# Varying a helical minibinder against 2-C-methyl-D-erythritol 2,4-cyclodiphosphate synthase

A lysine, long and positively charged, follows a proline in a surface loop of 2-C-methyl-D-erythritol 2,4-cyclodiphosphate synthase from *Haemophilus ducreyi*. That loop and another proline-bearing stretch formed the site for a 63-residue minibinder. All structures and binding outcomes described here were computed, not measured.

Target sequence: MIRIGHGFDVHAFGEKRPLIIGGVTIPYHTGFIAHSDGDVALHALTDALLGAAALGDIGKLFPDTDQQYKNIDSRKLLIEAYRQVQTKGYQISNIDITIIAQAPKMRPHIDNMRQLIANDLNCDIDQINIKATTTEKLGFTGRGEGIACEAVALLSKKTV

Starting binder: DEAEELFRRYFELFEEAERNDDEEALFRALDILFEIDDDDEYYEEYERLYRELQREYFRMLNQ

Predicted complex (target, then binder):
């Protein structure tokens, strides 16, 4: 049995904090406005995994009103979400992530993001693809107001 | 040419940032580096400069 999930997330720039995407701290003059660390790529991926397992979304599992998740590292949310996916009897087949940003450039950080995610999910780096694109200076991403991210996850049944 | 001028402006800003612990100068240098075309012609130089800037950013972040 094969299951597919999709996640989409957007964060606006605006807080004086490190910019963290895919678990990697990226030099930039601003970070995201967010309750967590604002990792738009891990949030999209978390939603994709939950969606594929019919577990809802990141907000259902980790409500902003729950103090235990305030300022939490998004990698911890990802790991817990995947643990619940595995409890339902699924494992990762592969993941594809698209980061939509005018700036900063993602290319120097992509391989580190892939390695961190593969480590967190205990899977092979070859199962994790990440790519980036601009919107050609169009719209809110093109104006540098924030970053959007899409993730797709394919799950399969765990073998016994 | 435009690439040489961008590299010259980058080095001026990066040296200013490093000398004065000037975070704003570092981010201005980063903006210049982003304007440099990172295709095959300039990729090696871009990568080297970016890693150097990244090291300086983390130095400032950790002080």
């Amino acid at each position: 049995m094969i299951r597919i999930g999709h996640g989409f997330d957007v964060h606006a720039f605006g807080e004086k904090r490190p910019l963290i995407i895919g678990g990697v701290t990226i030099p930039y003059h601003t970070g995201f406005i967010a309750h967590s660390d604002g990792d738009v790529a891990l949030h999209a991926l978390t939603d994709a995994l939950l969606g594929a397992a019919a577990l809802g979304d990141i907000g259902k599992l980790f409500p902003d009103t729950d103090q235990q998740y305030k300022n939490i590292d998004s990698r911890k949310l990802l790991i817990e979400a995947y643990r619940q996916v595995q409890t339902k009897g699924y494992q990762i087949s592969n993941i594809d992530i698209t980061i939509i940003a005018q700036a900063p450039k993602m290319r120097p950080h992509i391989d580190n993001m892939r390695q961190l995610i593969a480590n967190d999910l205990n899977c092979d780096i070859d199962q994790i693809n990440i790519k980036a694109t601009t919107t050609e200076k169009l719209g809110f991403t093109g104006r540098g107001e924030g970053i959007a991210c899409e993730a797709v996850a394919l799950l399969s049944k765990k073998t016994v | 040419d435009e690439a040489e001028e961008l590299f010259r402006r980058y080095f001026e800003l990066f040296e200013e940032a490093e000398r004065n612990d000037d975070e704003e100068a570092l981010f201005r240098a980063l903006d210049i580096l982003f304007e440099i075309d990172d295709d095959d012609e300039y990729y090696e130089e871009y990568e080297r400069l970016y890693r150097e800037l990244q090291r300086e950013y983390f130095r400032m972040l950790n002080q």

Initially, the binder's F27 and L30, on helix 2, and Q54, Y57, F58 and L61, on helix 3, covered the target's P18–H29 stretch. The binder's F34, D38, Y43 and Y50 met the target's K105–H109 stretch, and its E23 formed a salt bridge with target K16.

Every change below was made in the binder. Each variant was compared with the parent sequence, meaning the best design up to that point.

## 1. Q54F

Q54F was predicted to bind much worse. The glutamine had rested against target P27, but with phenylalanine the binder had no reliable placement. Although aromatic rings often stack well with proline, this one may have been too bulky for the space.

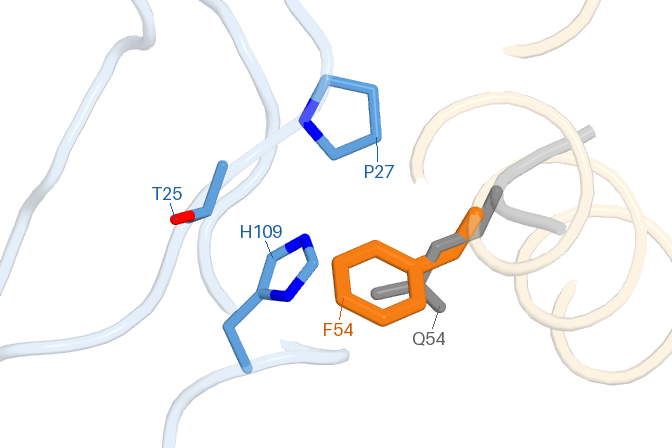
Q54F near target T25, P27 and H109, with the old side chain gray, the new one orange and target residues blue. Dashes in these pictures mark polar contacts in a single prediction; only those that persist from model to model count as bonds in the text.

## 2. F34Y/Y43Q/Y50P

This variant ranked far lower. The binder's F34 had touched target K105, Y43 had touched target R107, and Y50 had lain against target P108 and H109, hydrogen-bonding to the histidine. No dependable complex emerged. Proline in the middle of helix 3 was a plausible cause, though it was not tested alone.

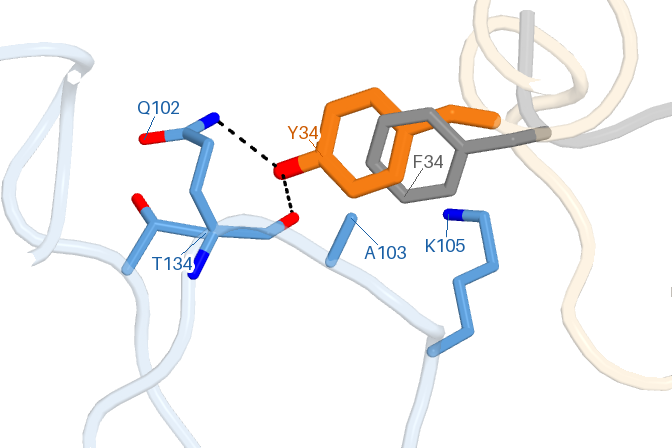
F34Y near target A103 and K105.

## 3. Q54E

With Q54E, predicted binding improved, and this became the parent sequence. Glutamate, similar to glutamine in size, kept the contact with target P27. Nearby, the binder's R51 now reached target P108 and hydrogen-bonded to its backbone. The new negative charge may have helped position that arginine.

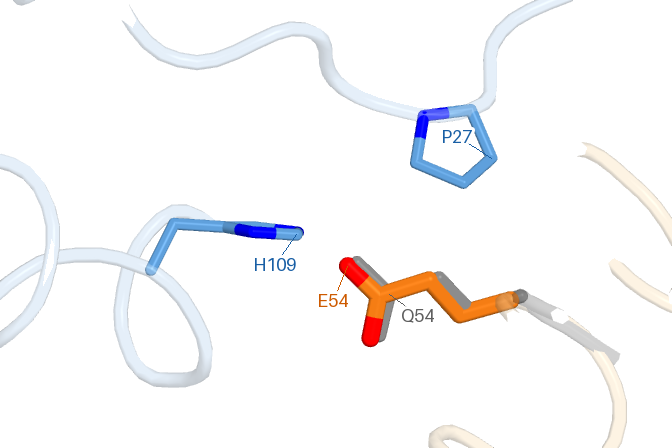
Q54E near target P27 and H109.

## 4. Y46M/Y57R

Y46M/Y57R ranked well below the parent sequence. On helix 3, Y46 had only grazed target K105 and P108, while Y57 had leaned on target P27. With both rings replaced by flexible chains, the binder's position became uncertain, perhaps because it had lost flat surfaces suited to the prolines.

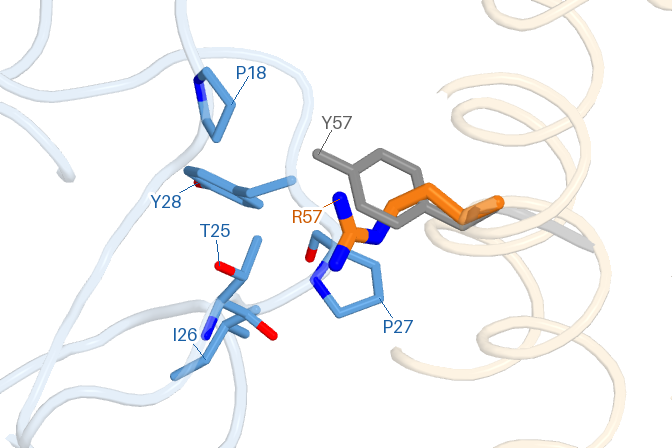
Y57R near target P27 and Y28, laid onto the parent's pose.

## 5. F34Y/Y50F/R51L

Predicted binding fell sharply for this variant. The binder's F34 had contacted target P104 and K105, and no trustworthy pose remained. Y50F removed the hydroxyl available to target H109, and R51L removed the side chain that bonded to the target's P108 backbone. Either loss, or the added hydroxyl at 34, could have contributed.

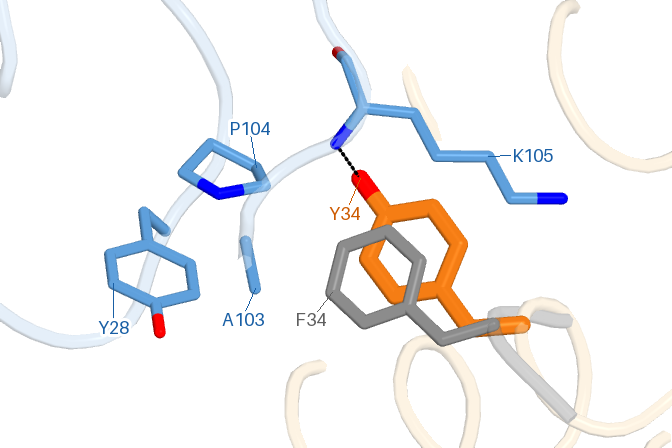
F34Y near target P104 and K105.

## 6. D38Q/Y46V/L53F

These changes also gave a far lower ranking. The loop residue D38 had formed a salt bridge with target K105 and a backbone hydrogen bond to target R107. The binder's Y46 had brushed target K105 and P108, and L53 had brushed target P27. The variant adopted a different pose in which none of the new residues held a contact, possibly reflecting the lost charge pair.

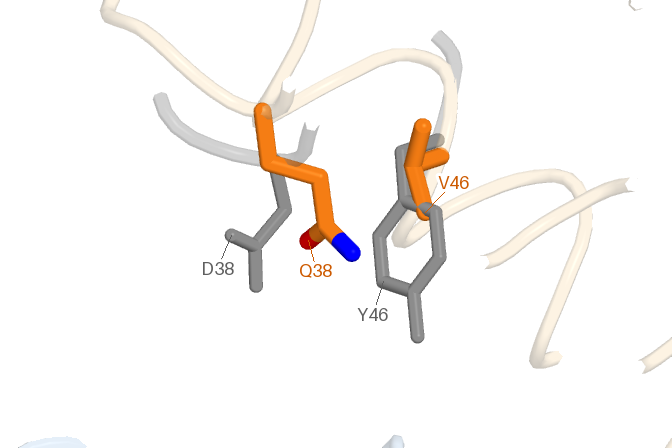
D38Q and Y46V, with the old binder laid onto the new pose and no target residue close enough to draw.

## 7. F27L/L30N/F58Y

Much weaker binding was predicted for F27L/L30N/F58Y. The binder's F27 had covered target Y28 and H29, L30 had met target P27, and F58 had met target T25. Making this nonpolar patch smaller and more polar may explain why the variant could not be placed convincingly.

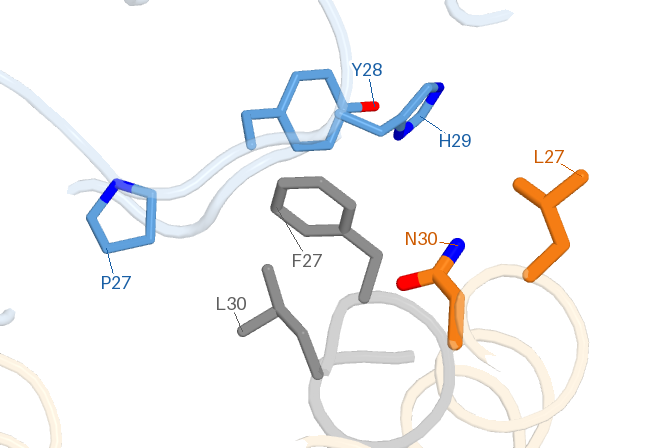
L30N and F27L near target P27, Y28 and H29, laid onto the parent's pose.

## 8. D38G/Y57D/F58L

This combination ranked far lower and yielded no credible pose. It removed the acid that paired with target K105 and the rings that lay against target P27 and T25. Both halves of the interface were altered, so no single change could be blamed.

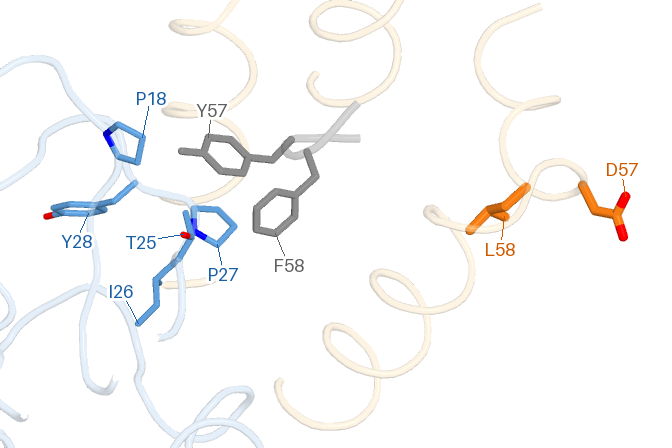
Y57D and F58L near target T25 and P27, laid onto the parent's pose.

## 9. Y43F

Y43F ranked about level with the parent sequence and was not kept. The tyrosine had lain against target R107, whereas phenylalanine made no lasting contact. Neither the hydroxyl nor that contact seemed essential.

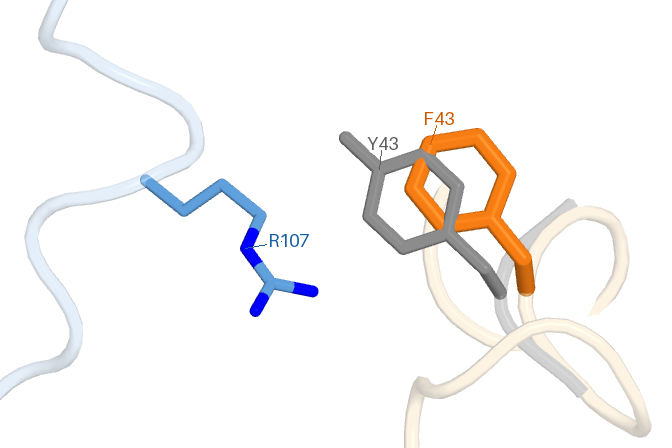
Y43F near target R107.

## 10. F34N/I36V/L49N

This variant was predicted to bind better and became the parent sequence. At the end of helix 2, F34 had touched target P104 and K105. Its replacement still touched the lysine and added a backbone hydrogen bond to it. In the following loop, V36 also made a backbone bond to target K105, which I36 had only skimmed.

The binder's Y46 now settled against target K105 and P108, while position 49 stayed out of contact. Smaller side chains may have let the backbones approach, though the changes were not separated.

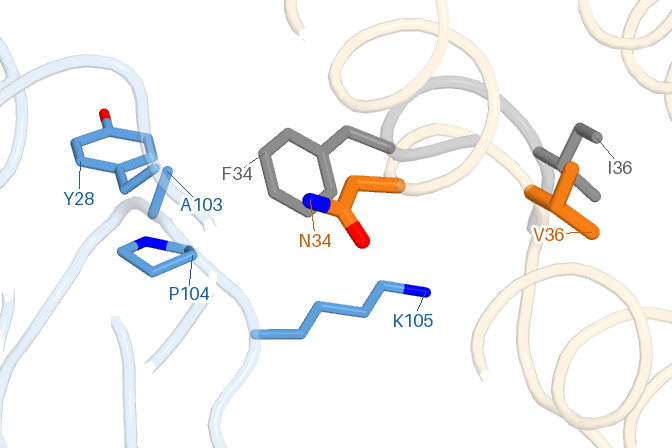
F34N and I36V near target A103, P104 and K105.

## 11. F27L/Y46R/L61R

The ranking dropped steeply with these changes, and the pose became unreliable. The binder's F27 had covered target Y28 and H29, Y46 had met target K105 and P108, and L61 had met target P18. Arginine at 46 may have been repelled by the lysine, but the other changes also disturbed nonpolar contacts.

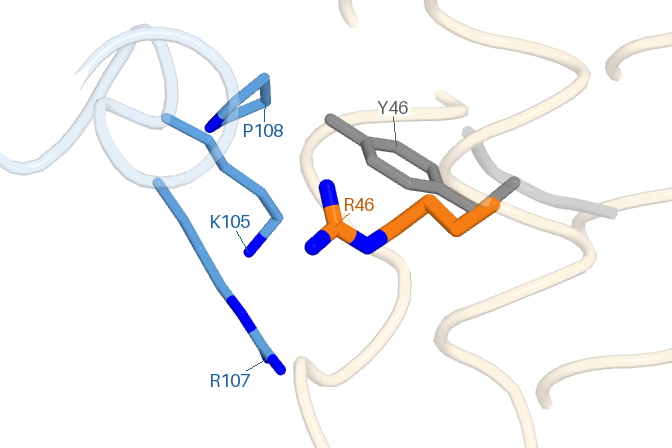
Y46R near target K105, R107 and P108.

## 12. E24D/E52M

Predicted binding was essentially unchanged by E24D/E52M, so the parent sequence stayed. Neither position, on helices 2 and 3 respectively, engaged the target before or after.

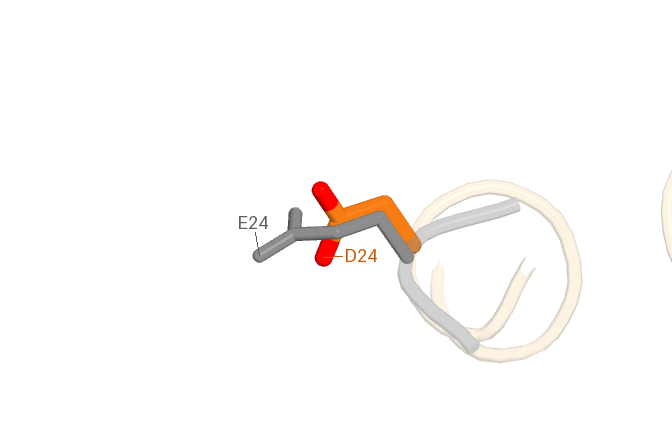
E24D, with no target residue close enough to draw.

## 13. E15A/Y46F/M60F

E15A/Y46F/M60F ranked higher and was carried forward. Phenylalanine at 46 kept the tyrosine's contacts with target K105 and P108, suggesting that the ring sufficed. The binder's N34 gained a contact with target P104 and a hydrogen bond to the target's K105 backbone. Positions 15 and 60 remained off the interface, and the gain could not be assigned to one change.

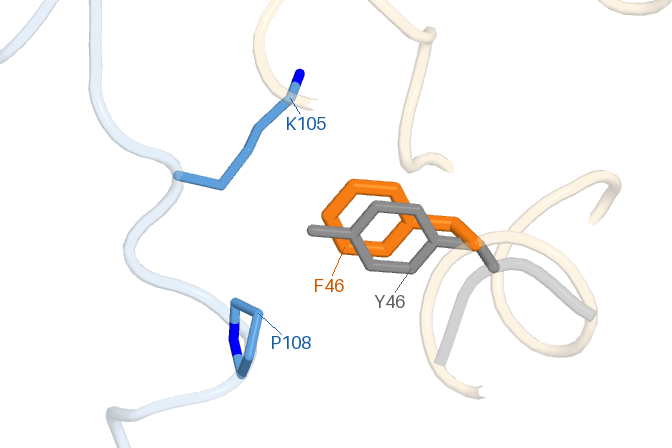
Y46F near target K105 and P108.

## 14. F46L/E54K/Y57W

This variant was predicted to bind far worse, with no well-defined pose. It removed the ring beside target K105 and P108. Next to target P27, it reversed the charge at 54 and enlarged the ring at 57. Crowding, or repulsion between the binder's K54 and R51, could have played a part.

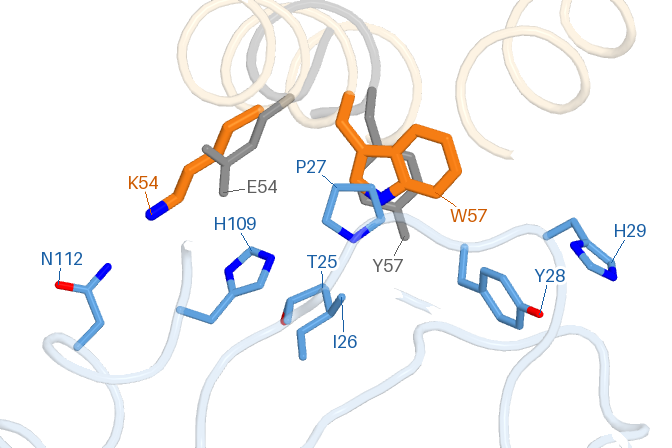
Y57W and E54K near target P27, Y28 and H109, laid onto the parent's pose.

## 15. F11R/A25I

Better binding was predicted for F11R/A25I, which became the parent sequence. The binder's position 11, on helix 1, and position 25, on helix 2, had no persistent contact with the target in either design. The contacts did not explain the gain.

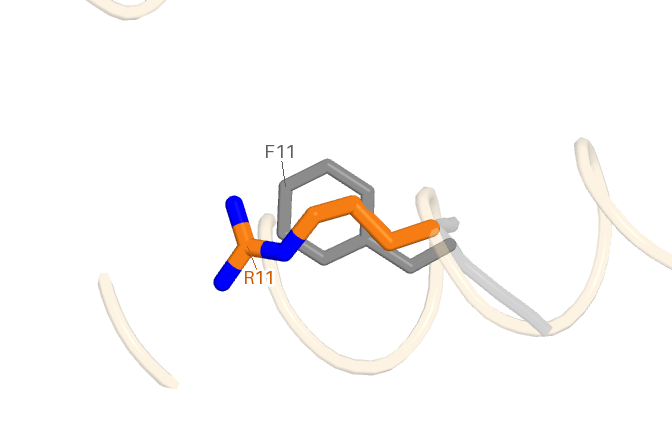
F11R, with no target residue close enough to draw.

## 16. Y57F/F58N

Y57F/F58N ranked much lower. The ring at 57 still met target P27, but asparagine at 58 lost the contact with target T25, and the binder's E54 came away from target P27. Losing the large side chain at 58 seemed the likelier cause.

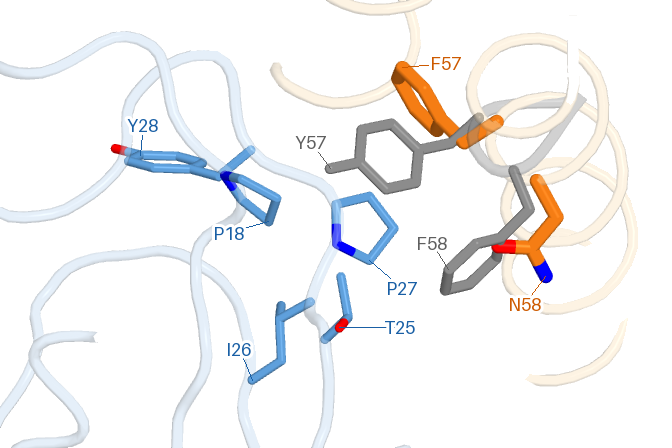
Y57F and F58N near target T25 and P27.

## 17. I25T/Q63R

These changes left the ranking about the same and were not adopted. The binder's position 25 and its terminal residue 63 stayed clear of the target, and isoleucine at 25 appeared replaceable.

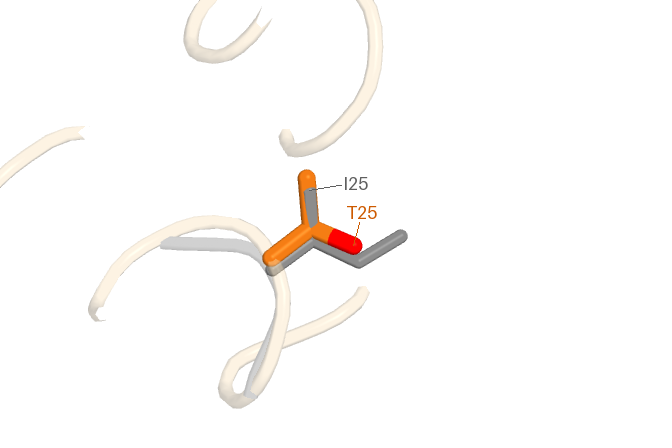
I25T, with no target residue close enough to draw.

## 18. Y43R

Y43R was predicted to bind much worse. The tyrosine had rested against target R107, while the arginine only brushed target P108. The binder also lost D38's backbone bond and D40's salt bridge to target R107, along with R51's packing against target P108. Since phenylalanine had been tolerated here, positive charge near the target's arginine was the probable problem.

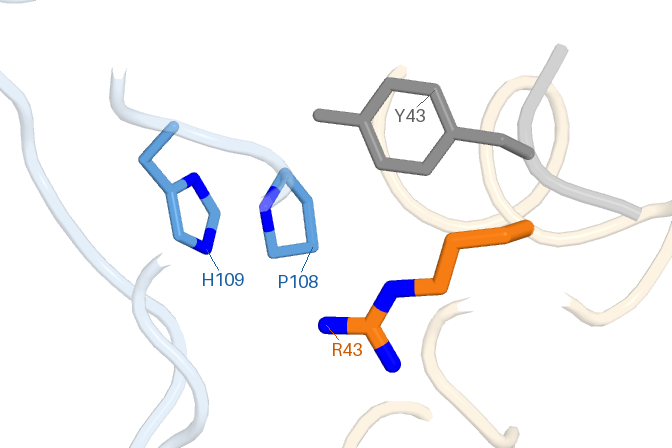
Y43R near target P108 and H109, with the old binder laid onto the new pose.

## What this target wants

The best design was variant 15, carrying F11R/E15A/A25I/F34N/I36V/Y46F/L49N/Q54E/M60F. It ranked far above the starting binder, and its interface was predicted with confidence.

Final binder: DEAEELFRRYRELFAEAERNDDEEILFRALDILNEVDDDDEYYEEFERNYRELEREYFRFLNQ

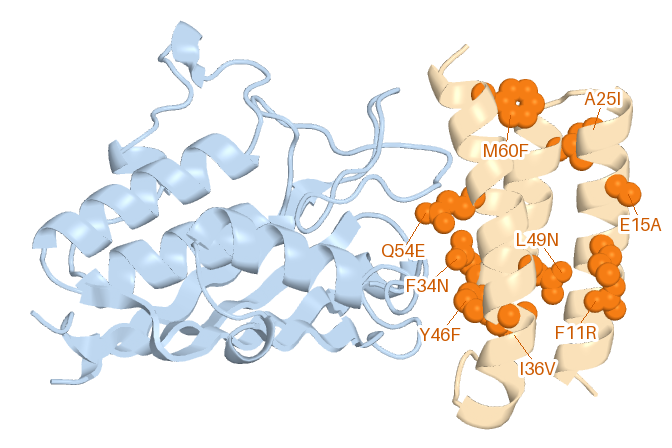
The final complex, with the target pale blue, the binder pale orange and side chains that differ from the start as orange spheres.

Along the target's K105–H109 stretch, the predictions favored acids at binder positions 38 and 40, paired with target K105 and R107. They also favored the smaller N34 and V36, both hydrogen-bonded to target K105. Around target P108, the preferred binder residues were an aromatic ring at 46, Y50 with its bond to target H109, and R51 reaching the target backbone. Position 43 accepted tyrosine or phenylalanine.

Along the target's P18–H29 stretch, the predictions favored a largely nonpolar binder surface: F27 against target Y28 and H29, L30 and Y57 against target P27, F58 against target T25, and L61 against target P18. At binder position 54, glutamate did best.

The clearest things to avoid were phenylalanine at binder position 54 and arginine at 43, each tested alone. Variants that removed the binder's D38, stripped the ring from 46, or replaced F27, Y50, Y57 or F58 also ranked far lower, but always carried other changes, so those warnings are less certain.